The surface our binder covers is largely helical, with greasy leucines set among polar and charged side chains and a short stretch of loop at one edge. It belongs to a FERM domain-containing protein from Protostomia, and the sequence may represent just one domain.

Here is the target: FYLQIKRNIYFNKVHCPLNTQCLLASYTVQSELGDFNPIEHQPGYLNNMQLIPEQNEDTERRISELHKLHRGLLPANAELNYLEHAKRLDFYGIDLHKAT

And here is the starting binder, a nanobody: QVQLVESGGGPVEAGGSLRLSCAASGRITNNYAFAWFRQAPGKEREFLSVLIWGNGATSIADSVKGRFTMSRDPAKITVYLQMNGLKPEDTAVYYCAAAPTIFLDLLLDGSDDNDWGQGTQVTVSS

In silico complex, binder last:
């Protein structure tokens, strides 16, 4: 279920706003890299991660600012937060499909 | 639902400083976030900063980074916006907003569904 939601969001199967995409990506970053560390996570540290479909310097900056907010969040909790936010998108995505 | 009351606005000379307060009441938990916005006449509401209540982490908008900082006092259930080096273009009504962190994206977007304060006027003279 978790992996299926991530695939649907990444391959643009669920429409979601840019801030929502960046927030979800920031939980992935927190889970994979741990807390933001300014020594290790210099500008450009997200270049090699495919986090969102339209990834550029601006969106990576947004993701990085959100990553900083997750200080202390353990990998399992970051994944739970991703899932809790994604549940809202699943419900919201159903409504958007009706409108389209 | 939380109730938010801003204070600390007023007139200030360019280059001056102000500290805004946002006193919160209601059910505040570690899974809440607080944000500051501002709206100048004829302009859209602008995001300034966000704070995660549980860990105290903050993020500041690029437009005011280096001049504005956000902080909290857990004992008073209050968040602050410290504004330094104020310029005439900082003149606006400043709003405090709150939401559970599960809705952090809606908080950052300034959704009407967030809990909002009434606002406090800041006027920066040249």
């Amino acid at each position: 279920f978790y992996l299926q939601i991530k695939r649907n969001i990444y391959f643009n199967k669920v429409h979601c706003p840019l801030n929502t995409q960046c927030l979800l990506a920031s939980y992935t970053v927190q889970s994979e890299l741990g807390d933001f560390n300014p020594i290790e996570h210099q500008p450009g540290y997200l270049n090699n991660m495919q986090l969102i479909p339209e990834q550029n310097e601006d969106t990576e900056r947004r993701i990085s600012e959100l990553h900083k907010l997750h200080r202390g969040l353990l990998p399992a909790n970051a994944e739970l937060n991703y899932l809790e936010h994604a549940k809202r998108l699943d419900f919201y995505g159903i409504d958007l499909h009706k409108a389209t | 639902q939380v109730q938010l009351v801003e204070s600390g606005g007023g007139p200030v000379e360019a280059g001056g400083s102000l500290r805004l307060s946002c006193a919160a009441s209601g059910r505040i938990t570690n899974n809440y976030a607080f944000a500051w916005f501002r709206q100048a006449p004829g302009k859209e509401r602008e995001f300034l900063s966000v704070l995660i209540w549980g860990n105290g982490a903050t993020s500041i908008a690029d437009s005011v980074k280096g001049r504005f900082t956000m902080s909290r006092d857990p004992a008073k259930i209050t968040v602050y916006l410290q504004m330094n080096g104020l310029k005439p273009e900082d003149t606006a009504v400043y709003y405090c907003a709150a939401a559970p962190t599960i809705f952090l994206d809606l908080l950052l977007d300034g959704s009407d569904d967030n809990d909002w304060g009434q606002g406090t006027q800041v006027t920066v003279s040249s």

Numbering runs sequentially along each chain, without an antibody scheme. Every structure and binding outcome here comes from a predictive model, and none is measured.

At the outset, the binder's CDR2 loop gathers around target Leu69, while CDR3 stretches from target Asn19, Thr20 and Leu23 to His85 and Arg88. All substitutions are in the binder, and we compare each variant with the working design, the best so far.

We begin with Ser59Phe + Asp105Phe, which is far inferior by the score. Ser59 in CDR2 normally hydrogen-bonds to target Glu65, and Asp105 in CDR3 engages target Thr20 and Arg88. Phenylalanine can supply none of these polar bonds, which may be why the model finds no reliable pose.

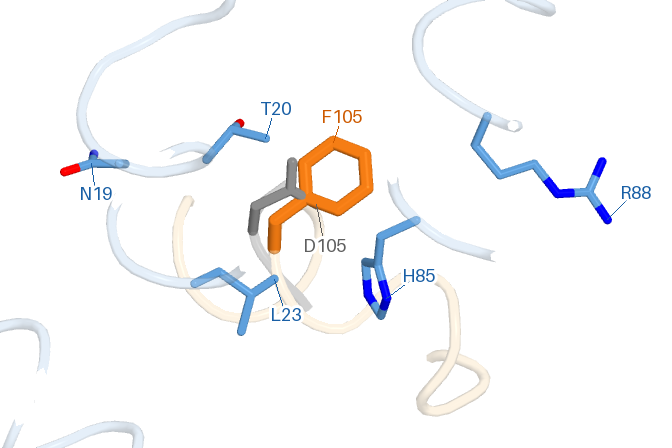
Asp105Phe near target Thr20, Leu23 and Arg88, with the old side chain gray, the new one orange and target residues blue. In every panel, a dashed line is a polar contact in that particular model; only those that persist from model to model count as bonds in the text.

Thr101Val + Leu104Tyr, both in CDR3, is predicted to bind much more weakly. Before the change, the backbone of Thr101 bonds to target His85 and Leu104 rests on target Leu23. Afterward the placement is uncertain. Tyrosine may be too bulky, but we cannot separate the two effects.

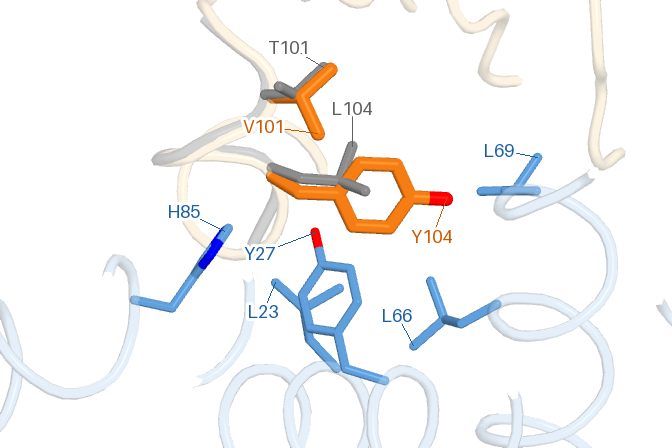
Thr101Val + Leu104Tyr on the earlier pose, near target Leu23, Leu66 and His85.

With Asn55Gln + Thr101Leu, the score is again far inferior, and no dependable pose emerges. Asn55 in CDR2 hydrogen-bonds to the target backbone at Leu69 and Arg71. Glutamine's extra carbon could misplace that amide, though Thr101Leu may contribute too.

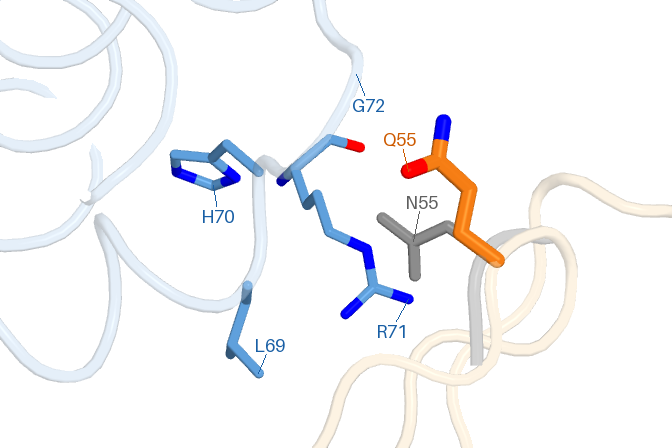
Asn55Gln on the earlier pose, near target Leu69 and Arg71.

Next comes Ile102Leu, which is predicted to bind more tightly. Leucine keeps isoleucine's packing against target Glu84 and His85 and the backbone hydrogen bond to His85, and it adds another to Arg88. Moving the side-chain branch outward perhaps lets CDR3 settle better. This becomes the working design.

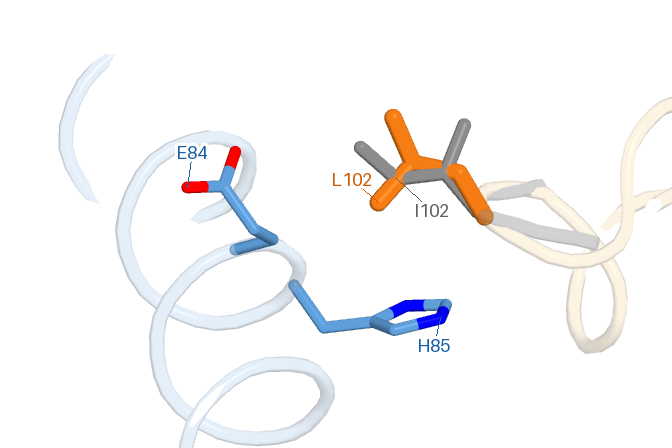
Ile102Leu beside target Glu84 and His85.

For Leu108Gln, the prediction is much weaker binding. This CDR3 leucine only grazes target Asn19 and Leu66, yet without it the model cannot place the binder convincingly. Such light contacts hardly explain that, so the leucine may also support the loop's shape.

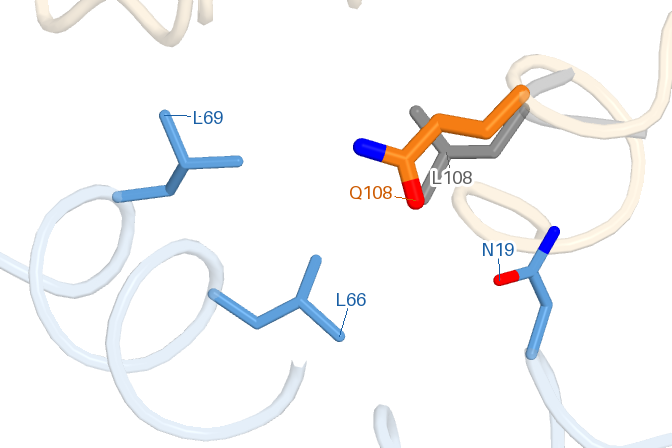
Leu108Gln on the earlier pose, near target Asn19, Leu66 and Leu69.

Ile52Met + Asn55Phe proves far inferior by the score, with no trustworthy pose. In the working design, Ile52 in CDR2 leans on target Leu69. Methionine is more flexible, and phenylalanine lacks the amide with which Asn55 grips the target backbone, so either could be responsible.

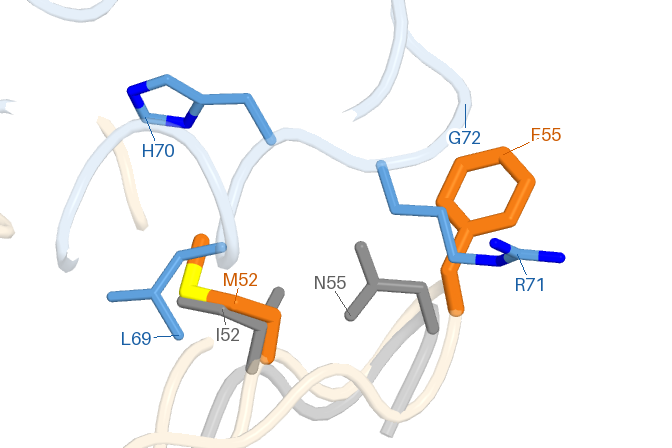
Ile52Met + Asn55Phe near target Leu69, His70 and Arg71.

Ala57Arg, also in CDR2, is predicted to bind more weakly. Like alanine, arginine touches target Leu69, but it also reaches target Arg71, bringing two positive charges together. Repulsion is a plausible cause. Binder Asn55 also loses its backbone bond to Arg71.

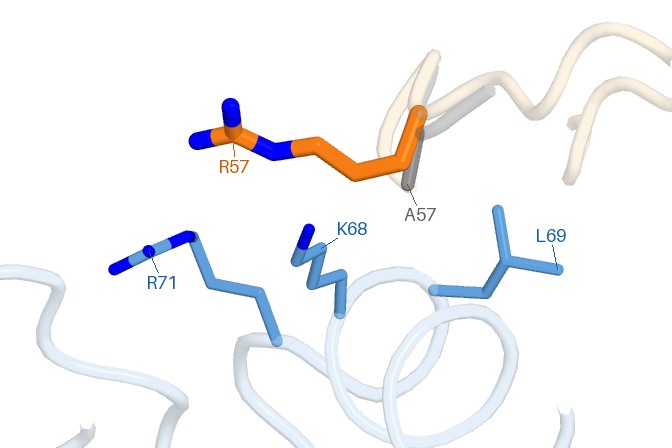
Ala57Arg beside target Lys68, Leu69 and Arg71.

Back in CDR3, Asp109Glu is inferior by the score. Glutamate retains the hydrogen bond to target Asn19, but neither it nor binder Asp105 still packs against that residue. With charge unchanged, the extra length seems to spoil a close fit.

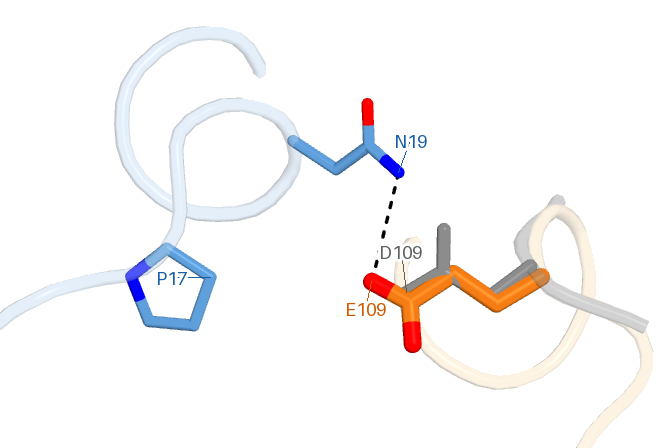
Asp109Glu beside target Pro17 and Asn19.

Thr101His also gives weaker predicted binding. The backbone bond to target His85 gives way to bonds with target Tyr27 and His70, and neighboring binder leucines gain packing. Meanwhile, framework Lys65 loses its salt bridge to target Glu65. This mixed exchange offers no clear explanation, and it shows that new contacts need not help.

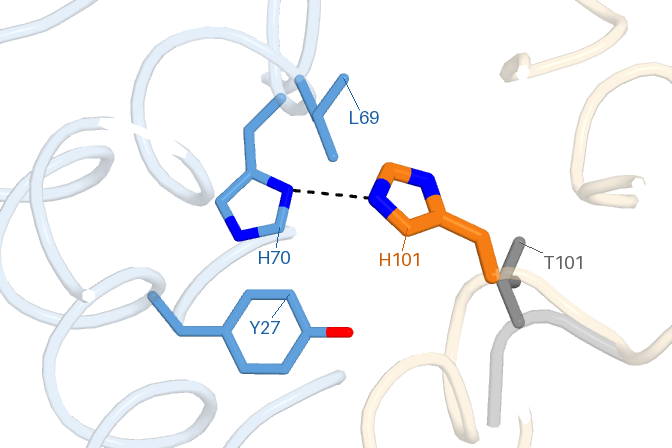
Thr101His near target Tyr27, Leu69 and His70.

Now take Asp109Asn, which is far inferior by the score. The hydrogen bond to target Asn19 survives, but the packing there goes, and binder Asp105 stops packing against target Asn19 and Thr20. Since asparagine is about aspartate's size, the carboxylate itself appears to matter.

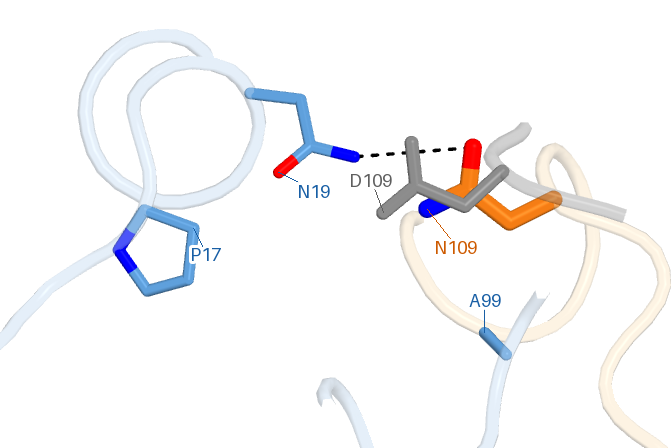
Asp109Asn near target Pro17 and Asn19.

Asp105Ile is predicted to bind more weakly. Isoleucine lies against target Leu23 and His85 but gives up the hydrogen bond to Thr20 and the salt bridge to Arg88. Binder Asp109 also lets go of target Asn19, suggesting that the two aspartates hold this end of CDR3 in place together.

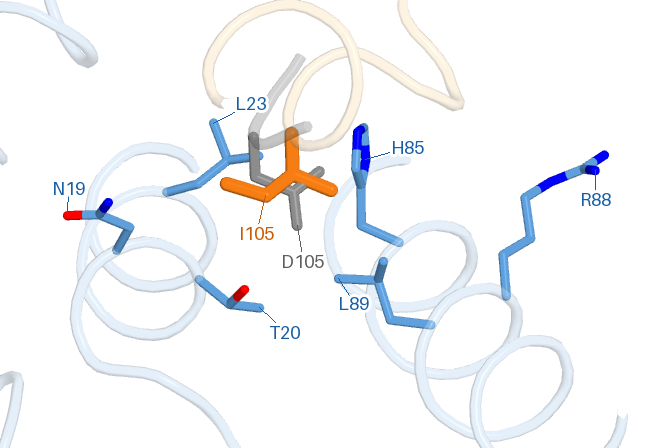
Asp105Ile among target Asn19, Thr20, Leu23, His85 and Arg88.

Ile28Thr + Leu106Asn comes out superior by the score. Position 28 in CDR1 has no lasting target contact either way, and position 106 in CDR3 merely stops brushing target Arg88. Binder Leu102 gains packing on target Asn81 but loses its backbone bond to His85, and the salt bridge from binder Lys65 disappears. The benefit may be indirect, as the contacts do not account for it. We carry both substitutions forward.

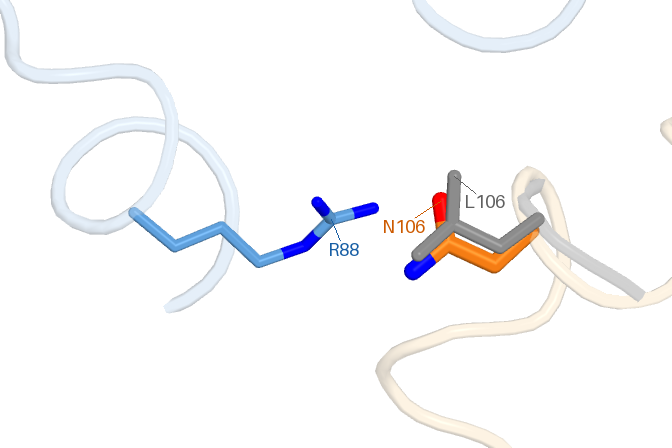
Leu106Asn near target Arg88.

Predicted binding is much weaker for Thr101Asn + Leu104Asp, which has no convincing pose. In the working design, Thr101 only skims target Tyr27, while Leu104 nestles against target Leu23 and Leu66. A charge between those leucines would probably be costly, although it is not tested alone.

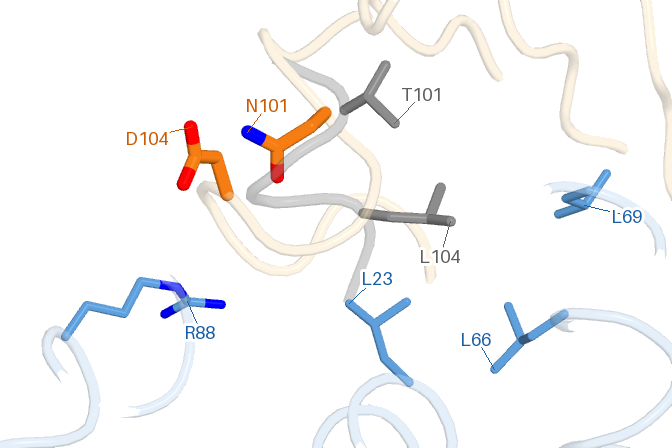
Thr101Asn + Leu104Asp on the earlier pose, near target Leu23, Leu66 and Leu69.

Ala57Leu + Phe103Tyr is about level by the score. Leu57 adds target Arg71 to the Leu69 contact, and Tyr103 in CDR3 lies against target His85 as well as Arg88. Binder Asn55 loses its backbone bond to Arg71, as it does with Ala57Arg, hinting that arginine's charge is the bigger problem there. The working design stays as it is.

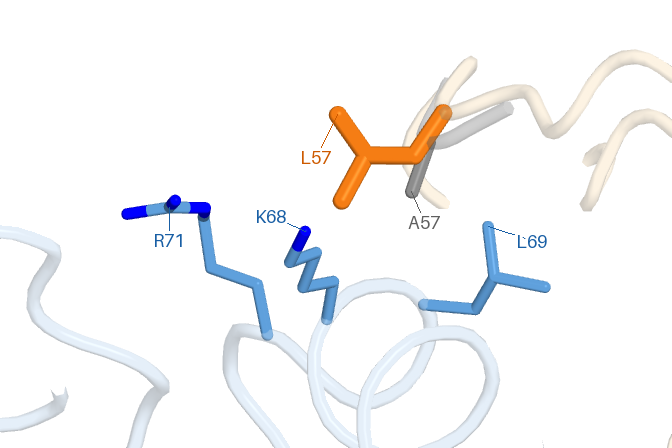
Ala57Leu beside target Lys68, Leu69 and Arg71.

With Tyr32Thr + Ile52Asn, the model predicts tighter binding. Position 32 in CDR1 makes no persistent target contact before or after. Asn52 trades packing on target Leu69 for a hydrogen bond to its backbone, while binder Val50 and Leu104 gain contact with that leucine. Engaging both its backbone and its side chain could explain the gain, though neither substitution is isolated. Both join the working design.

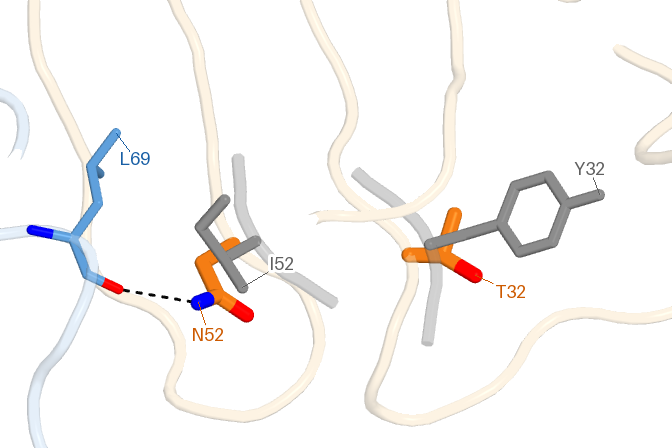
Tyr32Thr + Ile52Asn, with target Leu69.

Asn55His + Phe103Leu is far inferior by the score. Histidine keeps the bond to target Leu69's backbone but only packs against Arg71, forfeiting the hydrogen bonds there, and binder Ala57 slips off Leu69. Leu103 retains target Arg88 but loses the His85 contact that phenylalanine now makes. Either loss could matter.

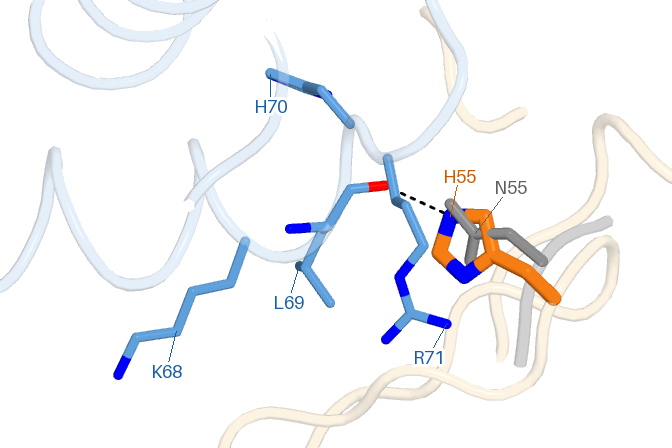
Asn55His beside target Leu69, His70 and Arg71.

Asn52Asp + Leu108Tyr is predicted to bind far more weakly. Aspartate normally cannot donate a hydrogen bond to a backbone carbonyl, and it scarcely reaches target Leu69. Tyr108 keeps the contact with target Leu66 and extends to target Arg62, while binder Ser59 loses its bond to target Glu65. The lost bonds may outweigh the added packing.

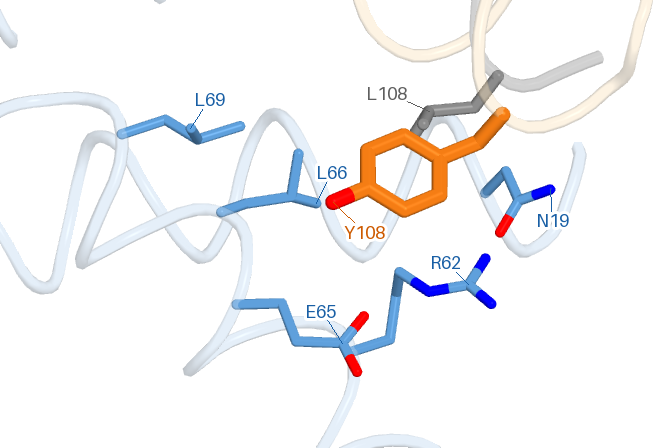
Leu108Tyr near target Arg62, Glu65 and Leu66.

Asp109Tyr is far inferior by the score. The ring packs against target Pro17 and Asn19, and the hydrogen bond now goes to Asn19's backbone. These contacts look reasonable, but together with the glutamate and asparagine results, the outcome suggests a need for a short, negatively charged side chain.

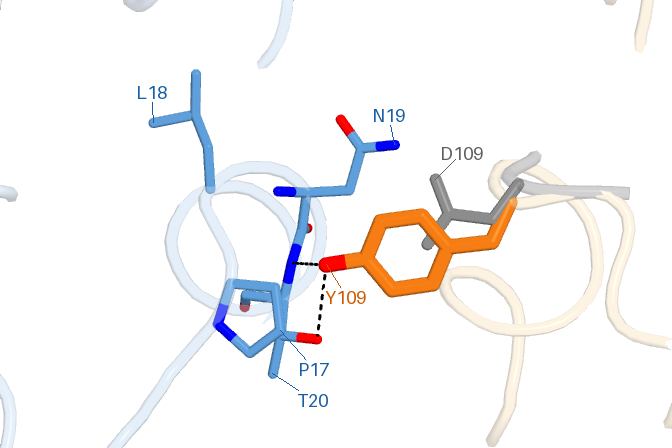
Asp109Tyr beside target Pro17, Asn19 and Thr20.

The best design overall therefore carries Ile28Thr + Tyr32Thr + Ile52Asn + Ile102Leu + Leu106Asn. It is predicted to bind much more tightly than the start, and the model is confident of its interface.

Its sequence is: QVQLVESGGGPVEAGGSLRLSCAASGRTTNNTAFAWFRQAPGKEREFLSVLNWGNGATSIADSVKGRFTMSRDPAKITVYLQMNGLKPEDTAVYYCAAAPTLFLDNLLDGSDDNDWGQGTQVTVSS

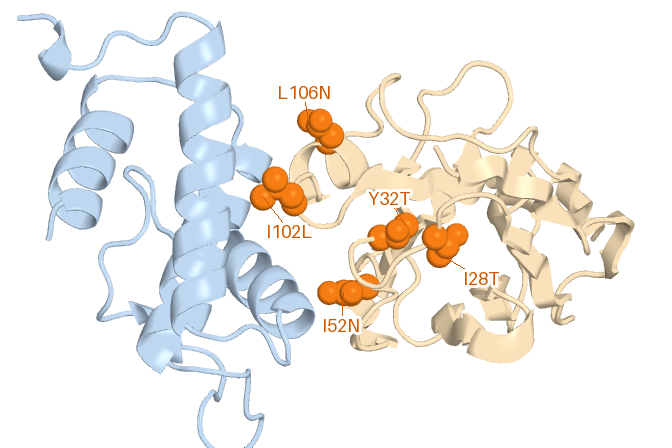
The whole final complex, with the target pale blue, the binder pale orange and side chains that differ from the start as orange spheres.

So what does this target want? Around target Leu69 and Arg71, the predictions favor asparagines at binder positions 52 and 55 to bond with the backbone, flanked by the small hydrophobic Val50 and Ala57. Nearby, binder Ser59 bonds to target Glu65, and framework Asp62 pairs with target Arg61.

In CDR3, they favor leucine at 104 against target Leu23, Leu66 and Leu69, leucine at 108 against Leu66, and leucine at 102 against Asn81 and Glu84. An aromatic ring at 103 covers target His85 and Arg88. Aspartate is preferred at 105, where it ends up bonding to target Thr20 and His85, and at 109, facing target Asn19. No replacement tried for binder Thr101 helps.

The predictions argue against a positive charge beside target Arg71, polar replacements for the binder's leucines at 104 and 108, and bulkier residues at 55 or 109. Some of this rests on paired substitutions, but the modelled pattern favors compact polar side chains placed precisely around a leucine-rich center.